# Replacing residues in a nanobody against ribosomal protein eL14

The starting design is a 121-residue nanobody modelled against eL14, a protein of the large ribosomal subunit.

Target sequence: MVFRRFVEVGRVAYISFGPHAGKLVAIVDVIDQNRALVDGPCTRVRRQAMPFKCMQLTDFILKFPHSARQKYVRKAWEKADINTKWAATRWAKKIDARERKAKMTDFDRFKVMKAKKMVSFQMYVCI

Starting nanobody: QVQLVETGGGLVQPGGSLRLSCAASGFTFDDYIMGWARQVPGKGLEWVSYIYTSGKANYQDSVKGRFTISRDNAKSTVYLQMNSLKPEDTAVYYCATDFYYGPSGYTADSWGQGTQVTVSS

Modelled complex:
Amino acid sequence: MVFRRFVEVGRVAYISFGPHAGKLVAIVDVIDQNRALVDGPCTRVRRQAMPFKCMQLTDFILKFPHSARQKYVRKAWEKADINTKWAATRWAKKIDARERKAKMTDFDRFKVMKAKKMVSFQMYVCI
Amino acid sequence: QVQLVETGGGLVQPGGSLRLSCAASGFTFDDYIMGWARQVPGKGLEWVSYIYTSGKANYQDSVKGRFTISRDNAKSTVYLQMNSLKPEDTAVYYCATDFYYGPSGYTADSWGQGTQVTVSS
Repeated sequence: MVFRRFVEVGRVAYISFGPHAGKLVAIVDVIDQNRALVDGPCTRVRRQAMPFKCMQLTDFILKFPHSARQKYVRKAWEKADINTKWAATRWAKKIDARERKAKMTDFDRFKVMKAKKMVSFQMYVCI
Repeated sequence: QVQLVETGGGLVQPGGSLRLSCAASGFTFDDYIMGWARQVPGKGLEWVSYIYTSGKANYQDSVKGRFTISRDNAKSTVYLQMNSLKPEDTAVYYCATDFYYGPSGYTADSWGQGTQVTVSS
């Protein structure tokens, strides 16, 4: 018996590359054999078409009808607490540890400059 | 322009309590996950707590049961009630808006100036 993750409405996916790489989205509809309509209201990915090859499927599935409005996707995501559950996975922890080390170095240098010049924080700041 | 103003920091004895407030302006508060992070001396920036638009709250393990995050959407304000404070809670606490899951886990697009919390006798 082989257990596999399937492309389906409500499936949560990790974006592998592109401007939203590293973020999670929910599949809200299948557009064609190569693309899905995705929405990440709790991860700052606005609803858009995305190639399947840009994403990796997670074990998380949300319940909502196909092409549900963003409000319902957000409600399902928050009810299921996906952000916290994903952060607890071994997969996410390996990614986070690698990226946190790199970003802490950049943040430390940026913080010293901020203290001297009163500039606002940039996107280097992370959890 | 996005503006976050933290208040409520200060010096407190171990076991004491503080309530931090963060007044937000310049964006639609109701649509964003809000959060708190802290810069602990000798360590990097670490997340503390975040709150969904629904009011559902999440906490890092070291503060669970001691800290409570809440939001008042009508006042565009997020709060952090910190009880049973320990010396290791000493840090600069930052309010953050647009708190979301990114490449390194949780991240945020905008931050406040920070408020100092010092726990010592």

Numbering runs sequentially along each chain, not by an antibody scheme. The binder's CDR1 loop sits by target Cys42 and Arg44, CDR2 lies along the target from Glu78 to Thr84, and CDR3 reaches target Gly22, Thr43, Arg44, Trp86 and Ala87. Every structure and binding outcome here is computed, not measured.

## Tyr50→Gln and Tyr106→Phe

Q: Binder Tyr50 hydrogen-bonds to target Thr84, and binder Tyr106 rests on target Ala87. True or false: Tyr50→Gln with Tyr106→Phe is predicted to favor binding over the starting design?

A: False; it disfavors predicted binding, and the starting design stays. No reliable pose emerges, though the shorter glutamine may fall short of target Thr84.

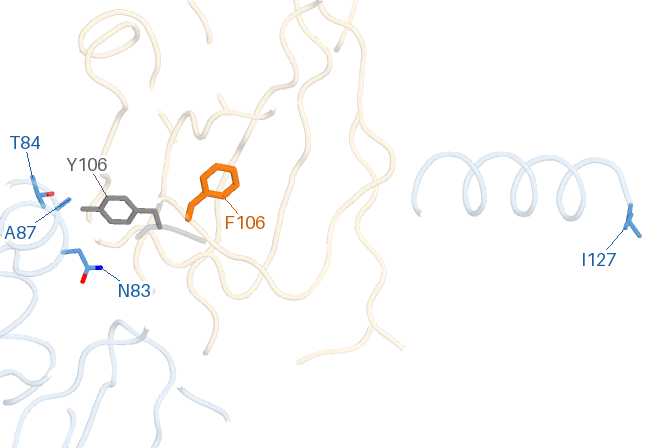
Tyr106→Phe near target Asn83, Thr84 and Ala87, with the old side chain gray, the new one orange and target residues blue. The close-ups each come from a single predicted structure, whose polar contacts are dashed; a bond that most other predictions lack is treated as absent in the text.

## Thr53→Trp and Asp109→Glu

Q: Binder Thr53 hydrogen-bonds to target Glu78, while binder Asp109 grazes target Arg44. What is the predicted outcome of Thr53→Trp with Asp109→Glu?

A: Greatly improved binding in the model, and both replacements are carried forward. The pose shifts, and binder Trp53 lies against target Pro41, Cys42, Arg74, Trp77 and Glu78. Binder Glu109 finds no steady partner, so the broad indole ring is the likelier cause, though it is not tested alone.

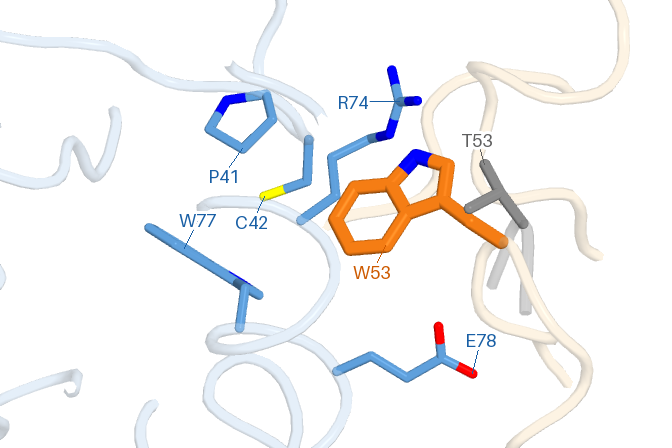
Thr53→Trp among target Pro41, Cys42, Arg74, Trp77 and Glu78.

## Tyr32→Trp, Ser54→Asp and Tyr100→Phe

Q: Binder Tyr32 touches target Arg44, binder Ser54 hydrogen-bonds to target Glu78, and binder Tyr100 meets target Lys23 and Thr43. Which is predicted to bind more tightly, this triple mutant or the best design so far?

A: The best design so far, by a wide margin. The mutant cannot be placed reliably, and its new aspartate may repel target Glu78.

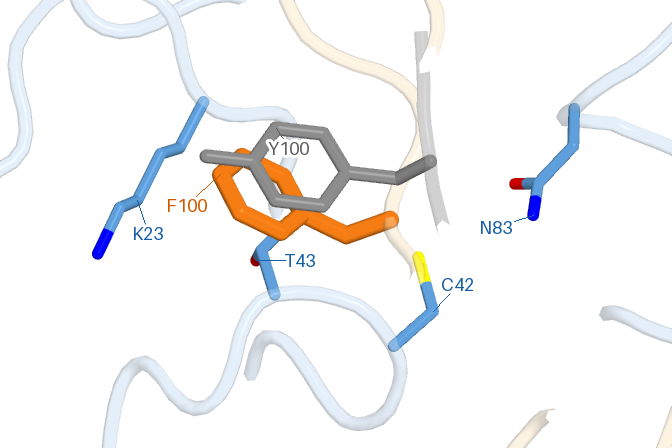
Tyr100→Phe laid onto the earlier pose, near target Lys23 and Thr43.

## Lys56→Leu, Asn58→Asp and Tyr101→Phe

Q: Binder Lys56 contacts target Glu78 and Asp81, and binder Asn58 hydrogen-bonds to target Asp81 and Thr84. Binder Tyr101 covers target Trp86, Ala87 and Ala92 and hydrogen-bonds to target Asp96. Does replacing all three give a tighter or looser predicted binder?

A: Much looser, with no dependable pose. Removing a positive charge and adding a negative one probably suits this acidic patch poorly, and phenylalanine lacks tyrosine's hydrogen-bonding hydroxyl.

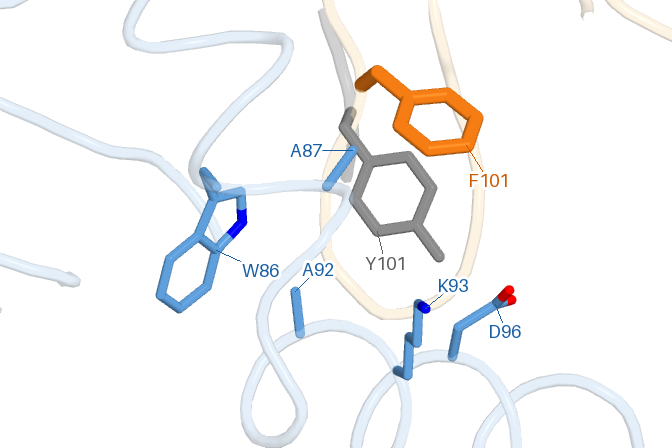
Tyr101→Phe laid onto the earlier pose, near target Trp86, Ala92 and Asp96.

## Asp98→Gly and Pro103→Arg

Q: Binder Asp98 forms a salt bridge with target Arg44. Binder Pro103 touches target Gly22 and shares a backbone hydrogen bond with target Asp96. True or false: Asp98→Gly with Pro103→Arg is expected to favor binding?

A: True, and both are kept. Binder Arg103 lies along target Gly22 and Ile95 and forms a salt bridge with target Glu99. Binder Gly98 has no lasting contact, but binder Glu109 now touches target Arg44. These gains plausibly outweigh the lost bridge.

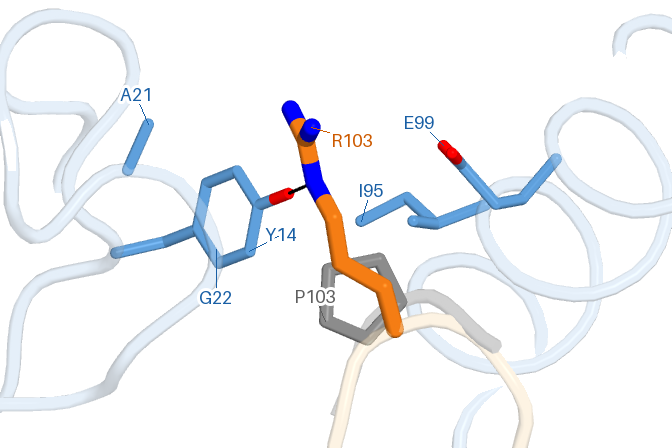
Pro103→Arg beside target Gly22, Ile95 and Glu99.

## Tyr52→Leu and Tyr106→Gly

Q: Binder Tyr52 lies against target Glu78, Asp81 and Asn83, hydrogen-bonding to that aspartate and the nearby backbone. Binder Tyr106 touches target Ala87. How do Tyr52→Leu and Tyr106→Gly affect predicted binding?

A: They impair it severely, leaving the pose uncertain. One likely reason is that leucine cannot reproduce tyrosine's side-chain hydrogen bonds.

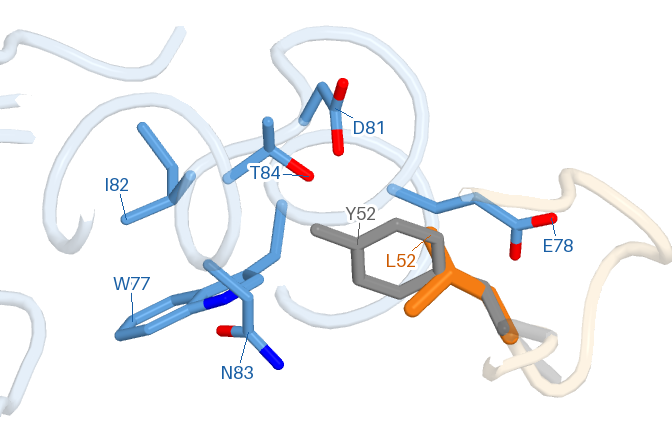
Tyr52→Leu laid onto the earlier pose, near target Glu78, Asp81 and Asn83.

## Asp31→Asn and Ser104→Asn

Q: Binder Asp31 forms a salt bridge with target Arg74, and binder Ser104 hydrogen-bonds to target Lys103. Which is modelled to bind more tightly, the double asparagine mutant or the best design so far?

A: The best design so far. Binder Asn31 hydrogen-bonds to target Arg74 and, through its backbone, target Arg44. Binder Asn104 only brushes the target. The lost bond to target Lys103 may matter, but the contacts give no clear explanation.

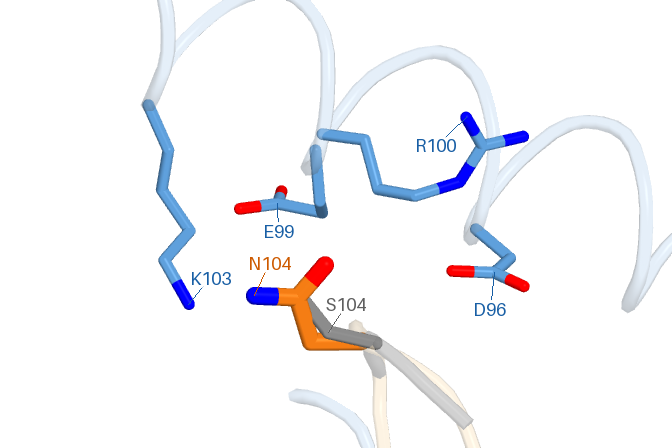
Ser104→Asn near target Asp96, Glu99, Arg100 and Lys103.

## Asp31→Ser, Lys56→Arg and Arg103→Ile

Q: Binder Asp31 and Arg103 form salt bridges with target Arg74 and Glu99 respectively, while binder Lys56 contacts target Glu78 and Asp81. Is this mutant predicted to be tighter or looser?

A: Far looser. The pose shifts and binder Arg56 gains a salt bridge with target Asp81, but both earlier bridges disappear. Binder Ile103 still touches target Gly22 and Glu99 without offering a complementary charge, which may contribute.

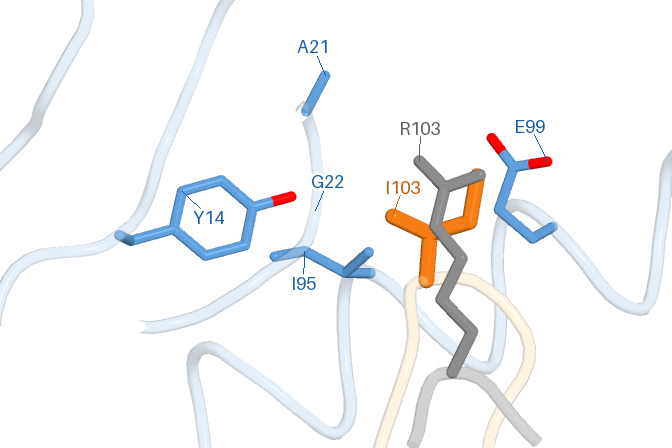
Arg103→Ile beside target Gly22, Ile95 and Glu99.

## Tyr50→Leu, Trp53→Asn and Asn58→Gln

Q: Binder Tyr50 and Asn58 both hydrogen-bond to target Thr84, and binder Trp53 covers the patch around target Trp77. True or false: these replacements would favor computed binding?

A: False; they strongly disfavor it, and no convincing pose appears. Losing two aromatic rings probably strips away much of CDR2's packing.

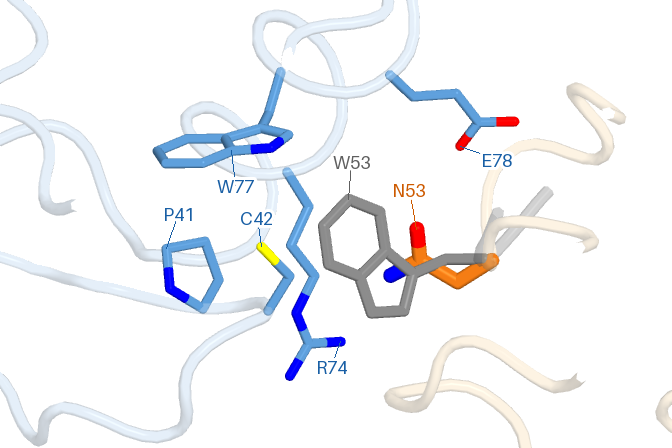
Trp53→Asn laid onto the earlier pose, near target Pro41, Arg74 and Trp77.

## Asp31→His and Tyr52→His

Q: Binder Asp31 pairs with target Arg74, and binder Tyr52 hydrogen-bonds to target Asp81, Ile82 and Asn83. What is the predicted outcome of histidine at both positions?

A: Greatly impaired binding, with no trustworthy pose. Histidine is aromatic but may be too short to reach the tyrosine's partners.

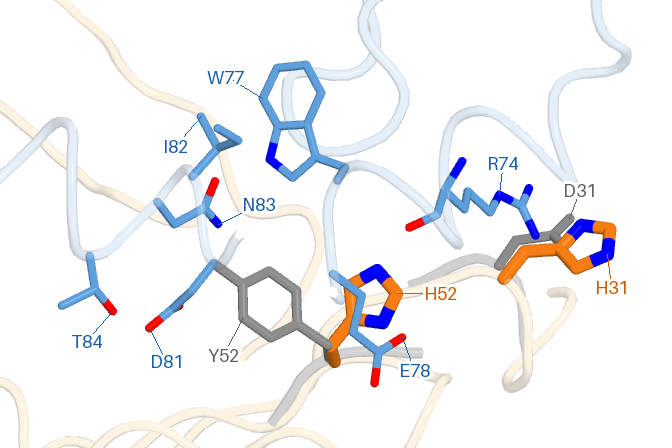
Tyr52→His and Asp31→His laid onto the earlier pose, near target Arg74, Asp81 and Asn83.

## Tyr52→Phe and Ser54→Gly

Q: Binder Tyr52 and Ser54 hydrogen-bond to target Asp81 and Glu78 respectively. Which has the tighter predicted binding, Tyr52→Phe with Ser54→Gly or the best design so far?

A: The best design so far, by a long way. The mutant's placement is unresolved. Both replacements remove a hydroxyl, suggesting that at least one of these donors matters, though glycine may also loosen the loop.

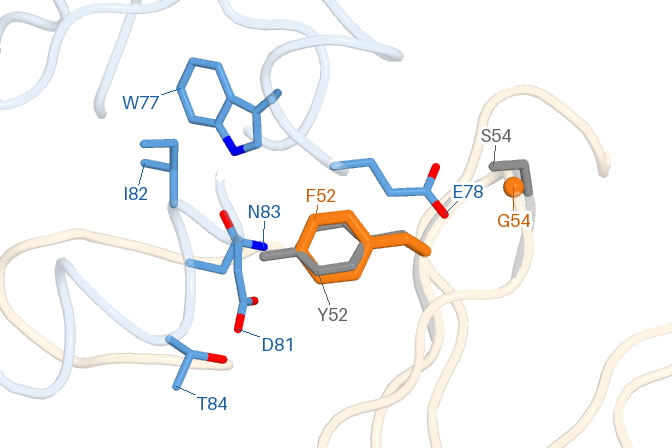
Tyr52→Phe and Ser54→Gly laid onto the earlier pose, near target Glu78 and Asp81.

## Asp30→Arg, Tyr32→Ile and Glu109→Asp

Q: Binder Asp30 grazes target Arg74. Binder Tyr32 and Glu109 rest against target Arg44, the tyrosine also hydrogen-bonding to it. Is this mutant expected to be tighter or looser?

A: Much looser. Binder Arg30 has no steady contact, binder Ile32 hardly reaches target Arg44, and binder Tyr50 and Tyr52 lose target Asn83. A new salt bridge from binder Asp109 to target Arg44 apparently cannot compensate.

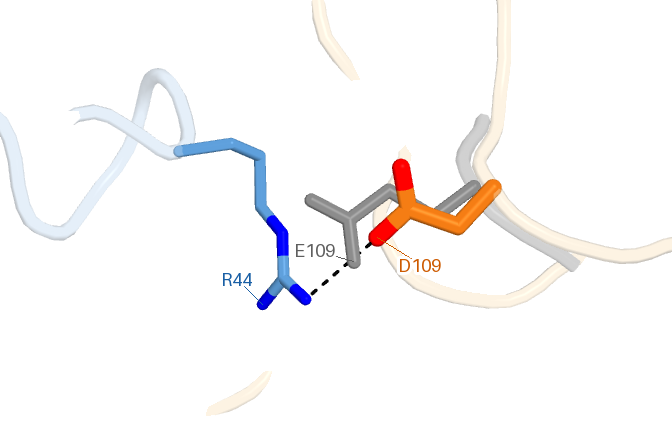
Glu109→Asp beside target Arg44.

## Asp31→Glu, Ile33→Val and Phe99→Met

Q: Binder Asp31 pairs with target Arg74, binder Ile33 touches target Cys42, and binder Phe99 skims target Asn83. True or false: these replacements are predicted to favor binding?

A: True, and all three are carried forward. Binder Glu31 trades the salt bridge for a backbone hydrogen bond to target Arg44, which binder Glu109 no longer rests against. Binder Val33 and Met99 make only glancing contact. These changes do not readily explain the gain.

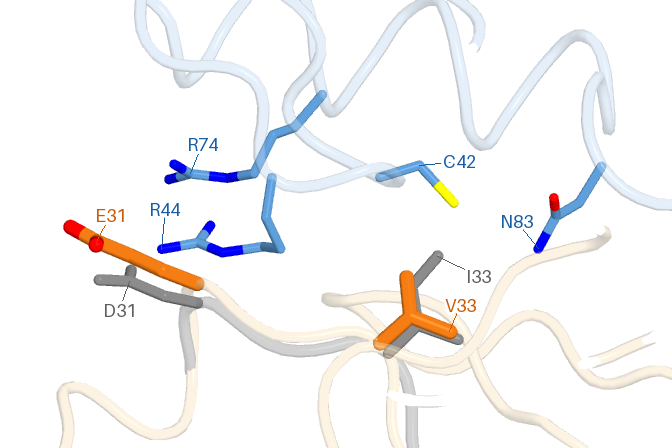
Asp31→Glu and Ile33→Val near target Cys42, Arg44 and Arg74.

## Ser54→Leu and Tyr101→Glu

Q: Binder Ser54 hydrogen-bonds to target Glu78. Binder Tyr101 covers target Trp86, Ala87 and Ala92 and bonds to target Asp96. What do Ser54→Leu and Tyr101→Glu do to modelled binding?

A: They impair it greatly. In a shifted pose, binder Leu54 touches target Lys75 and Glu78 but keeps only the backbone hydrogen bond, while binder Glu101 merely skims the surface. Glutamate is probably a poor substitute for a ring on this largely nonpolar patch.

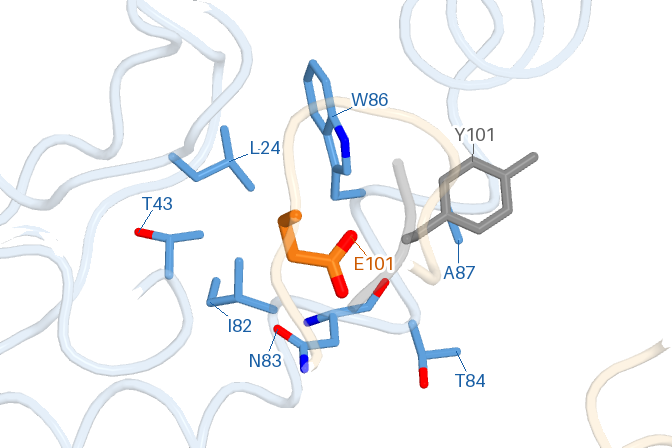
Tyr101→Glu near target Trp86 and Ala87, with the old binder laid onto the new pose.

## Tyr101→Glu and Ser104→Val

Q: Binder Tyr101 spans target Trp86, Ala87, Ala92 and Asp96, while binder Ser104 now only brushes target Asp96, Glu99 and Lys103. Which is predicted to bind more tightly, this mutant or the best design so far?

A: The best design so far, by a large margin. The mutant has no reliable pose. A second setback involving Tyr101→Glu points to the lost tyrosine, although neither mutant isolates it.

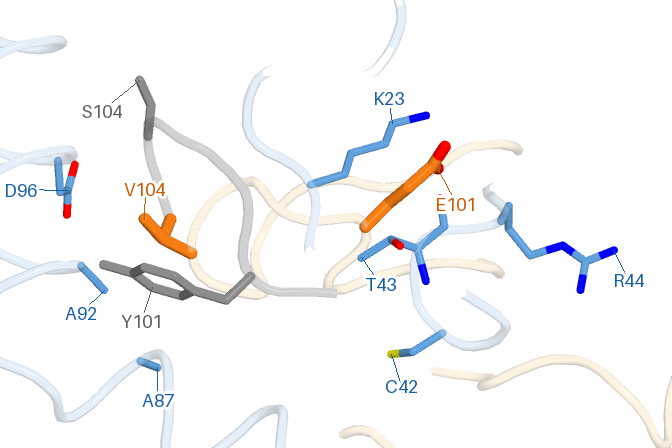
Tyr101→Glu and Ser104→Val laid onto the earlier pose, near target Ala87, Ala92 and Asp96.

## Tyr50→Ser, Tyr100→Gly and Tyr106→Val

Q: Binder Tyr50 contacts target Asn83 and Thr84, binder Tyr100 meets target Lys23 and Thr43, and binder Tyr106 grazes the surface around target Ala87. Is the mutant a tighter or looser predicted binder?

A: Far looser, and its pose is uncertain. The smaller side chains probably leave gaps where the rings sit.

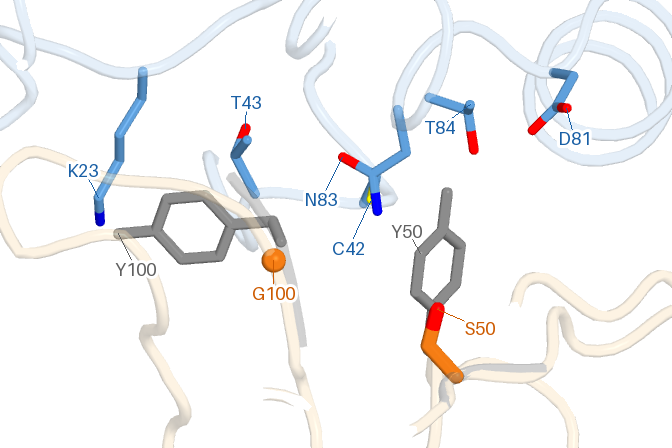
Tyr100→Gly and Tyr50→Ser laid onto the earlier pose, near target Lys23, Thr43 and Thr84.

## Tyr32→Trp and Tyr106→Arg

Q: Binder Tyr32 rests against and hydrogen-bonds to target Arg44, while binder Tyr106 lightly touches target Asn83, Thr84 and Ala87. True or false: Tyr32→Trp with Tyr106→Arg would favor computed binding?

A: False; it strongly disfavors it. The pose shifts and binder Arg106 forms a salt bridge with target Asp96, which loses its hydrogen bond to binder Tyr101. Binder Trp32 still touches target Arg44, but neither it nor binder Glu31 hydrogen-bonds there. The new bridge may cost more than it adds.

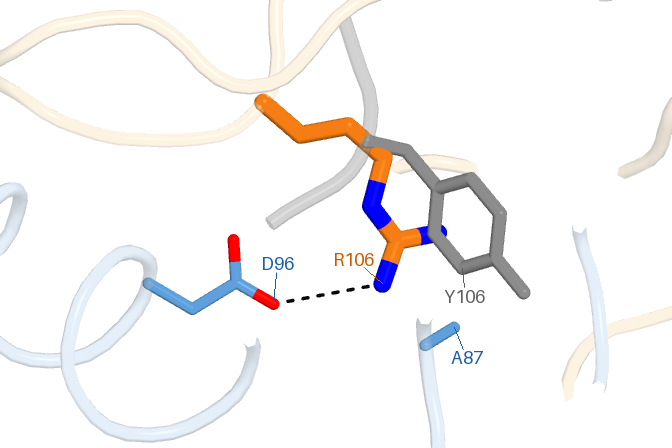
Tyr106→Arg near target Ala87 and Asp96, with the old binder laid onto the new pose.

## Trp53→Thr and Asn58→Tyr

Q: Binder Trp53 covers target Pro41, Cys42, Arg74, Trp77 and Glu78, and binder Asn58 hydrogen-bonds to target Asp81 and Thr84. What is the predicted outcome of Trp53→Thr with Asn58→Tyr?

A: Greatly impaired binding in the model. Binder Thr53 contacts only target Glu78, which loses its bonds to the backbone of binder Gly55 and Lys56. Binder Tyr58 keeps target Asp81 but loses target Thr84. Threonine's hydrogen bonds seem not to replace the indole's broad packing.

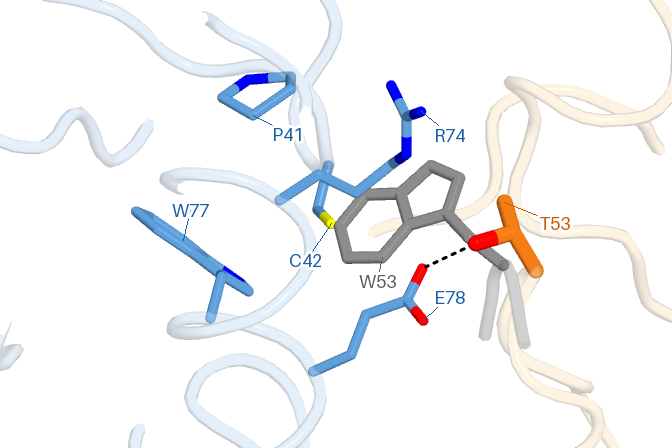
Trp53→Thr among target Pro41, Cys42, Arg74, Trp77 and Glu78.

## The resulting design

The overall best carries Asp31→Glu, Ile33→Val, Thr53→Trp, Asp98→Gly, Phe99→Met, Pro103→Arg and Asp109→Glu. It is predicted to bind far better than the start, with a confidently modelled interface.

Final nanobody: QVQLVETGGGLVQPGGSLRLSCAASGFTFDEYVMGWARQVPGKGLEWVSYIYWSGKANYQDSVKGRFTISRDNAKSTVYLQMNSLKPEDTAVYYCATGMYYGRSGYTAESWGQGTQVTVSS

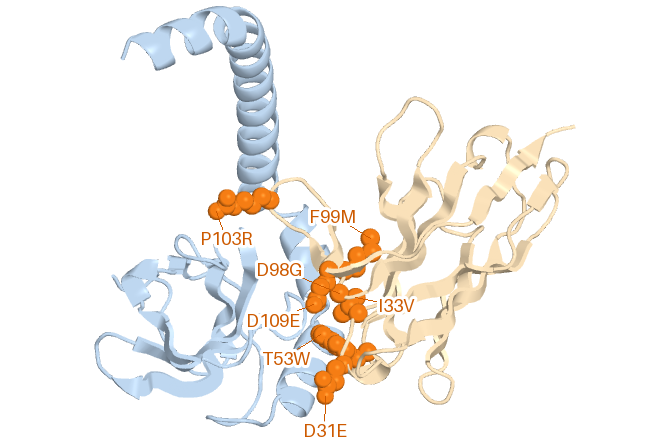
The final complex, with the target pale blue, the binder pale orange and side chains that differ from the start as orange spheres.

## What this target wants from a binder

The predictions favor a CDR2 that combines rings with hydrogen-bond donors. Binder Trp53 covers the patch around target Pro41 and Trp77, while binder Tyr50, Tyr52, Ser54, Lys56 and Asn58 engage the acidic and polar stretch from target Glu78 to Thr84.

Elsewhere they favor binder Tyr32 against target Arg44, binder Tyr100 on target Lys23 and Thr43, and binder Tyr101 with its ring on target Trp86 and a hydrogen bond to target Asp96. A long, positive side chain at binder position 103 complements target Glu99.

They disfavor mutants that shrink these rings, remove their hydroxyls or add negative charge beside target Glu78, Asp81 or Asp96, and an extra salt bridge does not by itself ensure better predicted binding. Because every mutant combines replacements, each single-position preference remains an inference.